The target is a DUF551 domain-containing protein from Enterobacteriaceae. Its binding site combines strands bearing hydrophobic side chains with neighbouring loops, one of them rich in aspartate.

Target sequence: MHRGFAHSFLDKQEVVMSNNQLTDERIAEFISGITQYARVYPGTDNGNPFPPSEILAAFVELQERRKNDGWIDFNESAPDKLTPVLVMYSGGEMWAAIWSGEYWDDGLDSDEVRNITHWRPMPPMPDQE

The binder is a nanobody, numbered sequentially rather than by an antibody scheme.

Starting sequence: QVQLVESGGGLVQPGGSLRLSCVDSRSSFNVRLSNWYRQAPGKERELVAALFRNGRTYYADSVKGRFTISRDNAKNTVYLQMRDLKPEDTAVYYCNLIFQEDPLNSPWGQGTQVTVSS

Predicted structure:
Amino acid sequence: MHRGFAHSFLDKQEVVMSNNQLTDERIAEFISGITQYARVYPGTDNGNPFPPSEILAAFVELQERRKNDGWIDFNESAPDKLTPVLVMYSGGEMWAAIWSGEYWDDGLDSDEVRNITHWRPMPPMPDQE
Amino acid sequence: QVQLVESGGGLVQPGGSLRLSCVDSRSSFNVRLSNWYRQAPGKERELVAALFRNGRTYYADSVKGRFTISRDNAKNTVYLQMRDLKPEDTAVYYCNLIFQEDPLNSPWGQGTQVTVSS
């Protein structure tokens, strides 16, 4: 048996260090590996500036966001104020809107409440390589 | 095929004016939201102005009253009129458009440099 997570982790360091886009399979492998490491070495969070539990939570969140195709549930998290984002209405239509901090403004003149369920950040600006 | 081209940047003295243009040269798409962003060296990109199709506008506090966003639909051009320019307005300005037909494919321009120096 290998001595632990660190040895296995080094075997795959190339992918983690240089690649900004992990596959869904790789994300699942990291979740499994970190979970197993925490079971073998309990207490690794104490005083650690990079606790395995927080790293695991970050990968689980990444996996969930990919499952939802990048959409964020508004009931769980709101965007920054006065930041244009893409939104999803409950009927499935996509739109562009700004969160004021108290209400959504989707640029329509209607007084009716539009039921916005999810949002996502605007697509990132392309890198100039 | 959608391609955005910004222009109108340059070097200007404090208190001066510039008008930036963002041309959507080959699109039949309807624009729902037009944005201008800027990024100064060493800083994060920030929203400067936004224009919805219905004419509603939003501005960063630092530019409110000095900058005006507008759109000429006949020319497929979004403008940013900048007045009373200050050294802190120095940045690369980027245009971004959100289309009704393909909102997830939000094109960006390459940016135009604005430099305000005495």

All structures and binding outcomes here are computed; none are measured. Each variant is built on the running best, initially the starting design, and compared with it.

## Variant 1

Problem: What's the likely effect of R32->F with F52->Q?

Solution: Likely no real change in binding, so neither is kept. In CDR1, F32 still lies against target W95 and adds A96. In CDR2, Q52 gives up the ring's broad contact with target A97, I98 and D105 through G107, keeping G107 and hydrogen-bonding to the D105 backbone. Gains and losses may cancel.

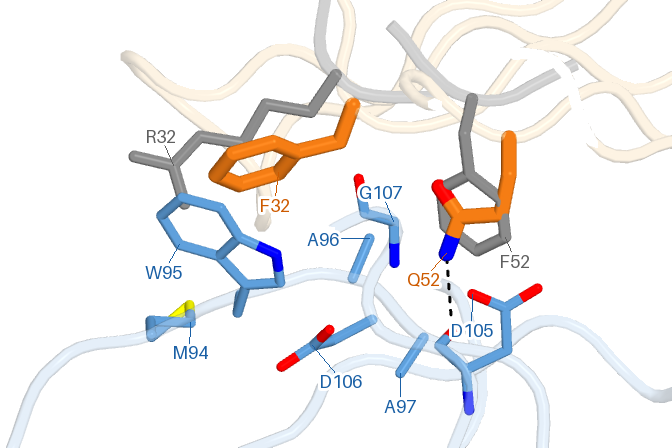
F52->Q and R32->F near target W95, A96 and D105 through G107, with old side chains gray, new ones orange and target residues blue. Throughout, dashed lines are the polar contacts of just the one model drawn; the discussion ignores those that don't recur across predictions.

## Variant 2

Problem: Is the predicted effect of Y58->Q with S106->A on affinity positive, negative, or null?

Solution: Null, and the starting design stays. Binder Y58, in CDR2, touches target L82 and I98 and hydrogen-bonds to D105, while S106 in CDR3 only grazes the target. The variant has no reliable pose, so the tie says little about whether either is dispensable.

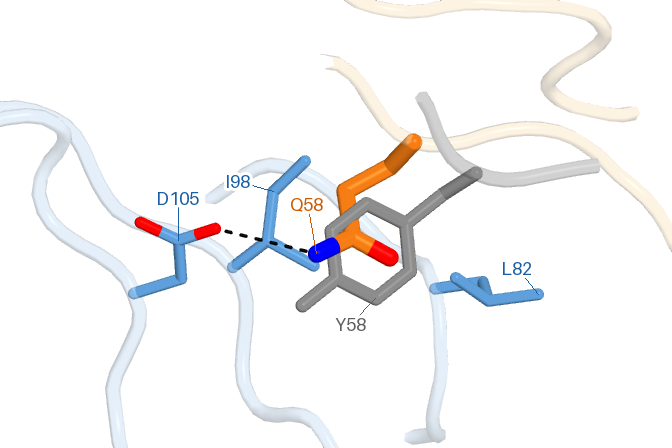
Y58->Q beside target L82, I98 and D105.

## Variant 3

Problem: Does T57->A with P103->L reduce the binder's affinity for the target?

Solution: No, predicted affinity increases, and both are carried forward. Binder position 57 makes no lasting contact either way. In CDR3, P103 touches only target M94, whereas leucine also reaches W95, and binder Q100 now meets W95 too. Better hydrophobic coverage is plausible, though neither mutation is tested alone.

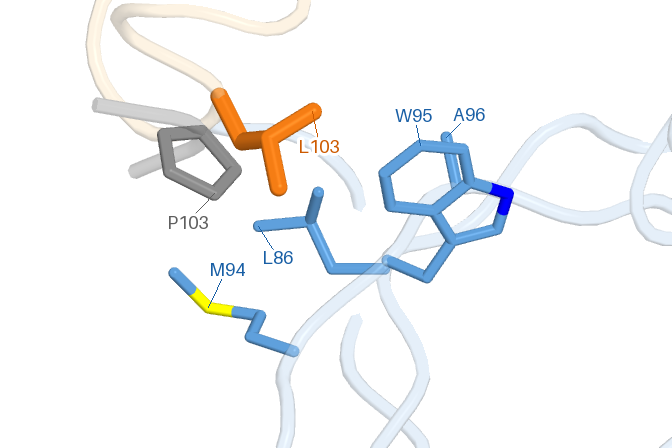
P103->L beside target L86, M94 and W95.

## Variant 4

Problem: Should the F52->D variant be considered a downgrade from the running best?

Solution: Yes, a large predicted downgrade, and it is discarded. No dependable pose emerges. Aspartate removes the binder's ring and would put negative charge near target D105 and D106. Since neutral glutamine was tolerated alongside R32->F, repulsion is a reasonable suspect.

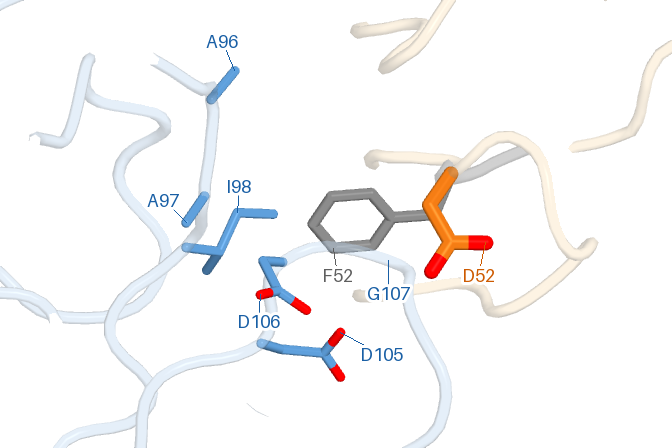
F52->D beside target I98, D105 and D106.

## Variant 5

Problem: Does the variant with N35->R and S106->V outperform the running best at binding?

Solution: No, it is predicted to underperform badly and is set aside. Binder N35, in CDR1, only brushes target P84, as S106 does M122. Larger side chains may not fit, but with the new pose uncertain, the contacts cannot explain the loss.

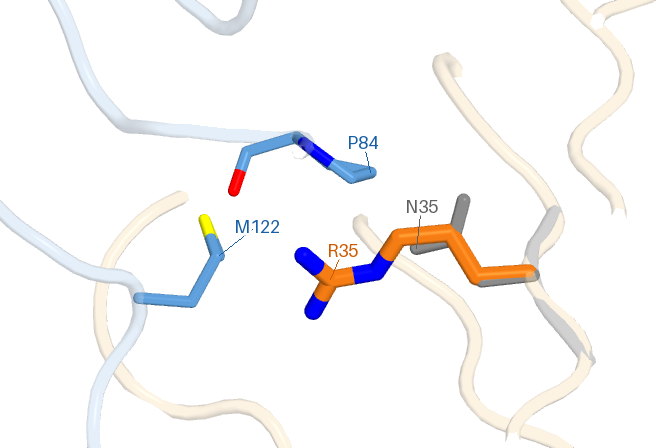
N35->R, with the variant laid onto the earlier design's pose, and target P84 and M122.

## Variant 6

Problem: Is it true that R56->S with L104->N would leave binding unaffected?

Solution: No, modelled binding drops sharply, so both are rejected. Binder R56, in CDR2, forms a salt bridge with target D105 and a hydrogen bond to the L108 backbone. Binder L104, in CDR3, rests on target M94. The variant, which has no trustworthy pose, sacrifices both a complementary charge and a hydrophobic side chain; either could matter.

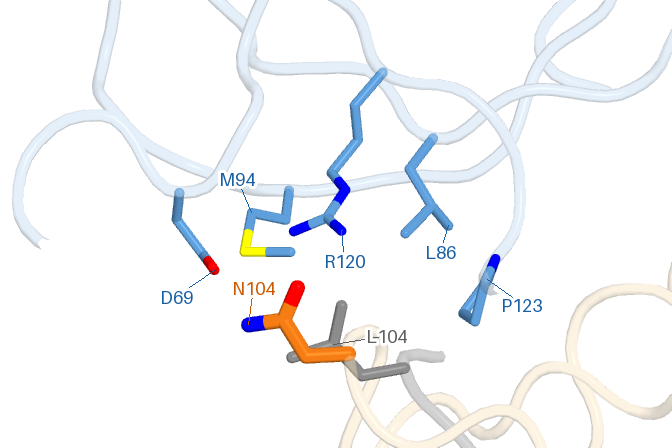
L104->N near target L86, M94 and R120.

## Variant 7

Problem: What's the likely effect of L33->I with Y59->M?

Solution: Likely a loss in binding, and the running best holds. In CDR1, I33 keeps target P84 but trades target I98 for A96. Binder position 59 skims target L82 either way. Binder F52 and N54 lose packing against target A97 and G107, respectively, so isoleucine's branching may unsettle CDR2, though M59 could too.

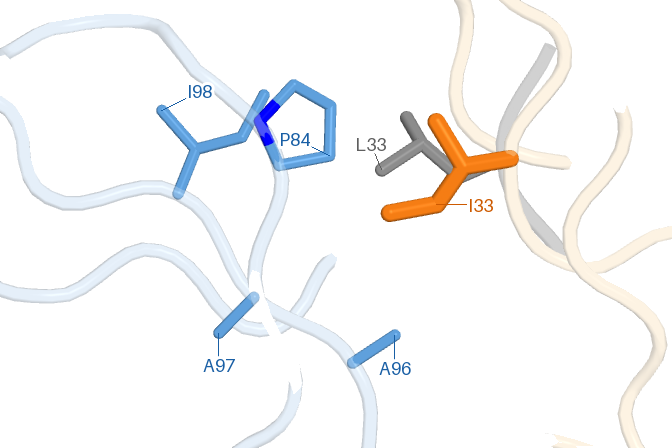
L33->I beside target P84, A96 and I98.

## Variant 8

Problem: Is the computed effect of R32->L with I98->V on affinity positive, negative, or null?

Solution: Positive, and both join the running best. Binder L32 covers target W95 as arginine did, without the charge. In CDR3, the smaller V98 keeps target M122 but releases A96, while binder L103 gains target L86 and L104 gains R120. The loop may settle more closely, but the credit cannot be divided.

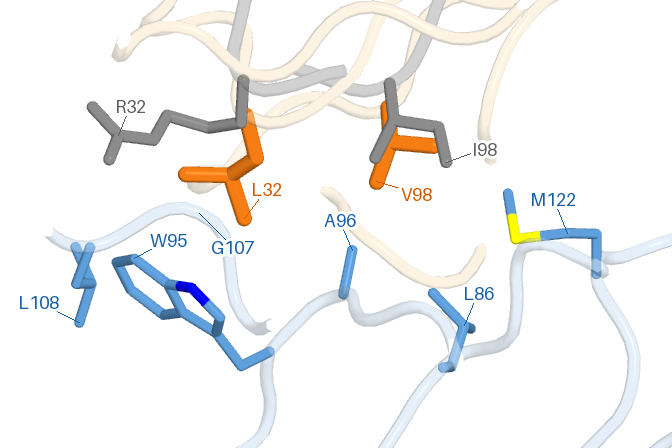
I98->V and R32->L near target L86, W95, A96 and M122.

## Variant 9

Problem: Does Q100->R reduce the binder's affinity for the target?

Solution: No, predicted affinity holds steady, and Q100 stays. Either side chain at this CDR3 position leans on target W95, and the added charge finds no new partner.

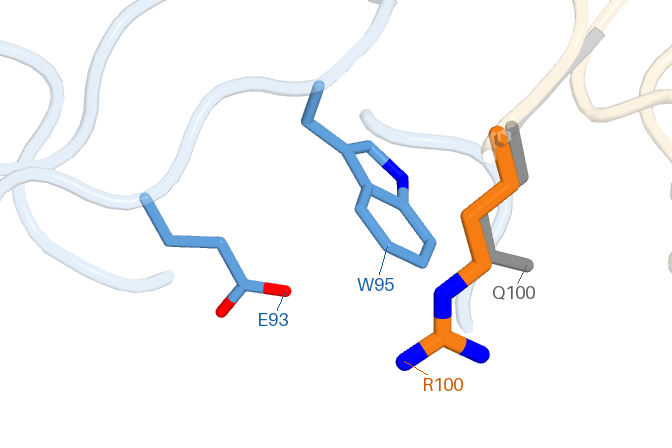
Q100->R near target E93 and W95.

## Variant 10

Problem: We would like to know whether Y58->F is a downgrade from the running best.

Solution: Yes, a predicted downgrade, so tyrosine remains. The binder's ring still touches target I98 and D105, but loses L82 and the hydrogen bond to D105. Only the hydroxyl is removed, suggesting that its polar contact is valuable.

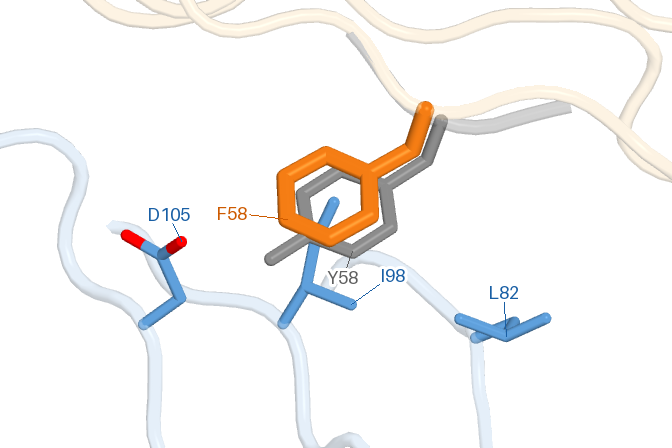
Y58->F beside target L82, I98 and D105.

## Variant 11

Problem: Does the variant with F52->D and L103->E outperform the running best?

Solution: No, its modelled binding is far weaker, with no credible pose, and it is dropped. Glutamate seems ill suited to replace a leucine touching target L86, M94 and W95. However, F52->D alone already gave a large loss, so the cost of binder E103 is unknown.

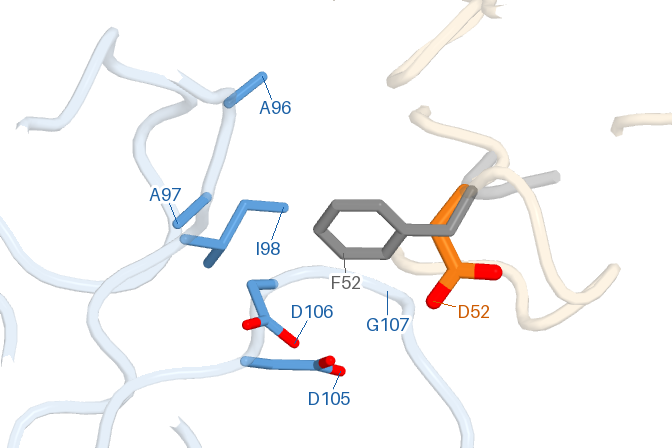
F52->D, with the variant laid onto the earlier design's pose, near target I98, D105 and D106.

## Variant 12

Problem: Would N35->G with Y58->L leave binding unaffected?

Solution: No, binding is expected to drop, and neither is adopted. Binder G35 loses target P84, although framework Y37 picks it up. Binder L58 touches only target I98, giving up L82 and D105. This fits the value of tyrosine's hydroxyl, but glycine may share the blame.

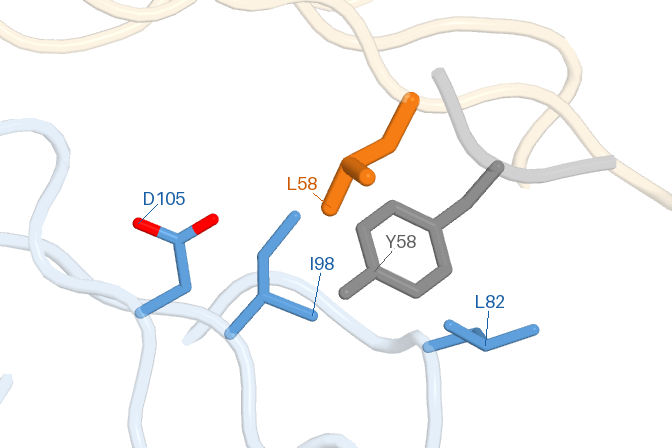
Y58->L beside target L82, I98 and D105.

## Variant 13

Problem: What's the likely effect of L103->V?

Solution: Likely a gain in binding, and V103 is carried forward. Valine keeps leucine's contacts with target L86, M94 and W95, while binder V98 gains target L86 and binder L104 gains W71. The shorter side chain seems to cover the same patch while letting its neighbours approach.

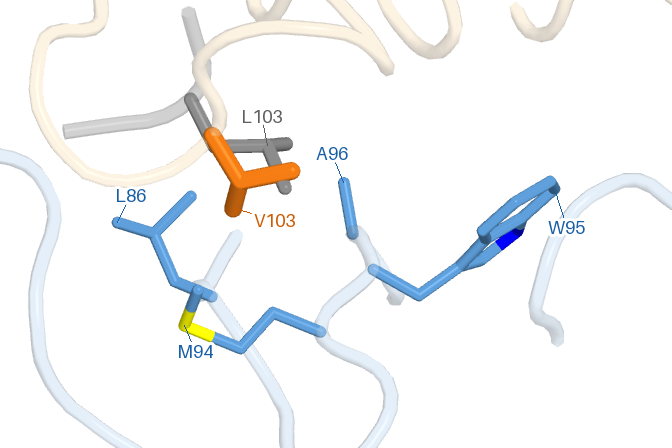
L103->V beside target L86, M94 and W95.

## Variant 14

Problem: Is the predicted effect of L33->F with V103->L on affinity positive, negative, or null?

Solution: Strongly negative, so the running best stands. Binder F33 adds target A97 and I98 to P84 and A96, yet binder N35 loses target P84, R53 loses W95, and N54 loses its hydrogen bond to D109. The bulky ring may displace its neighbours. Restoring binder L103 leaves that position's partners unchanged but undoes the previous gain.

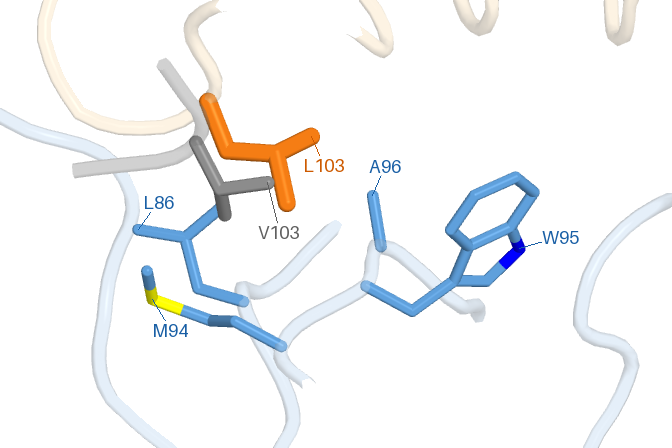
V103->L beside target L86, M94 and W95.

## Variant 15

Problem: Does F52->Y with N54->H reduce the binder's affinity for the target?

Solution: Yes, computed affinity falls steeply, and neither is kept. Binder Y52 loses target A97 but adds hydrogen bonds to the I98 and D105 backbones. Binder H54 merely touches target L108, forfeiting asparagine's hydrogen bonds to D109 and the G107 backbone, and binder R56 packs less against D105. Disruption of this polar network may be responsible, though neither mutation is isolated.

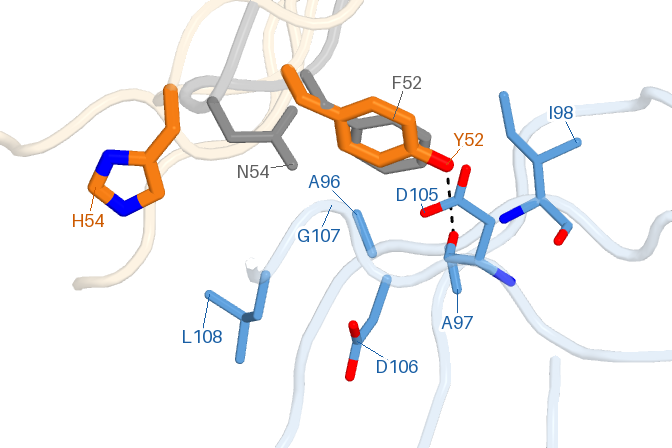
F52->Y and N54->H near target I98 and D105 through L108.

## What this target wants

The overall best is variant 13, carrying R32->L, T57->A, I98->V and P103->V. It has a confidently modelled interface and is predicted to bind far better than the start.

Final sequence: QVQLVESGGGLVQPGGSLRLSCVDSRSSFNVLLSNWYRQAPGKERELVAALFRNGRAYYADSVKGRFTISRDNAKNTVYLQMRDLKPEDTAVYYCNLVFQEDVLNSPWGQGTQVTVSS

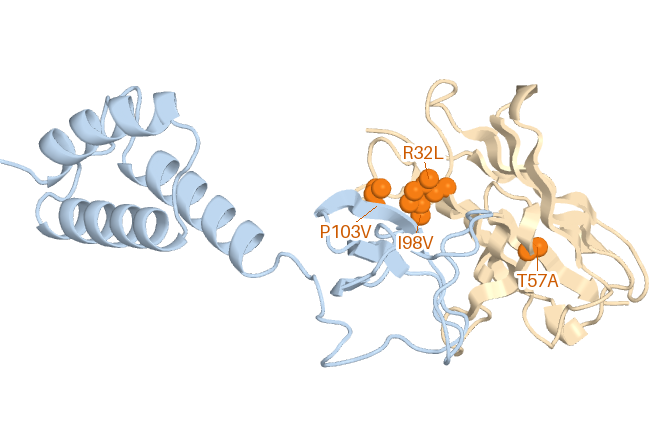
The final complex, with the target pale blue, the binder pale orange and side chains that differ from the start as orange spheres.

On the target's strands, the predictions favor modestly sized hydrophobic side chains. Binder V98, V103 and L104 together cover target L86, M94, W95 and M122, with L32 on W95 and L33 against P84 and A96. Binder framework residues R45, Y94 and W108 rest on target M125.

At the acidic loop, they favor keeping binder F52 for broad packing, N54 for hydrogen bonds to target G107 and D109, R56 for its salt bridge to D105, and Y58 for its hydroxyl.

They argue most directly against negative charge at binder position 52 and removing the hydroxyl at 58. Extra bulk at 33 or 35 and polar replacements at 103 or 104 look risky, though these appear only in paired mutations. A side chain that touches more of the target need not improve predicted binding if its neighbours lose their hold.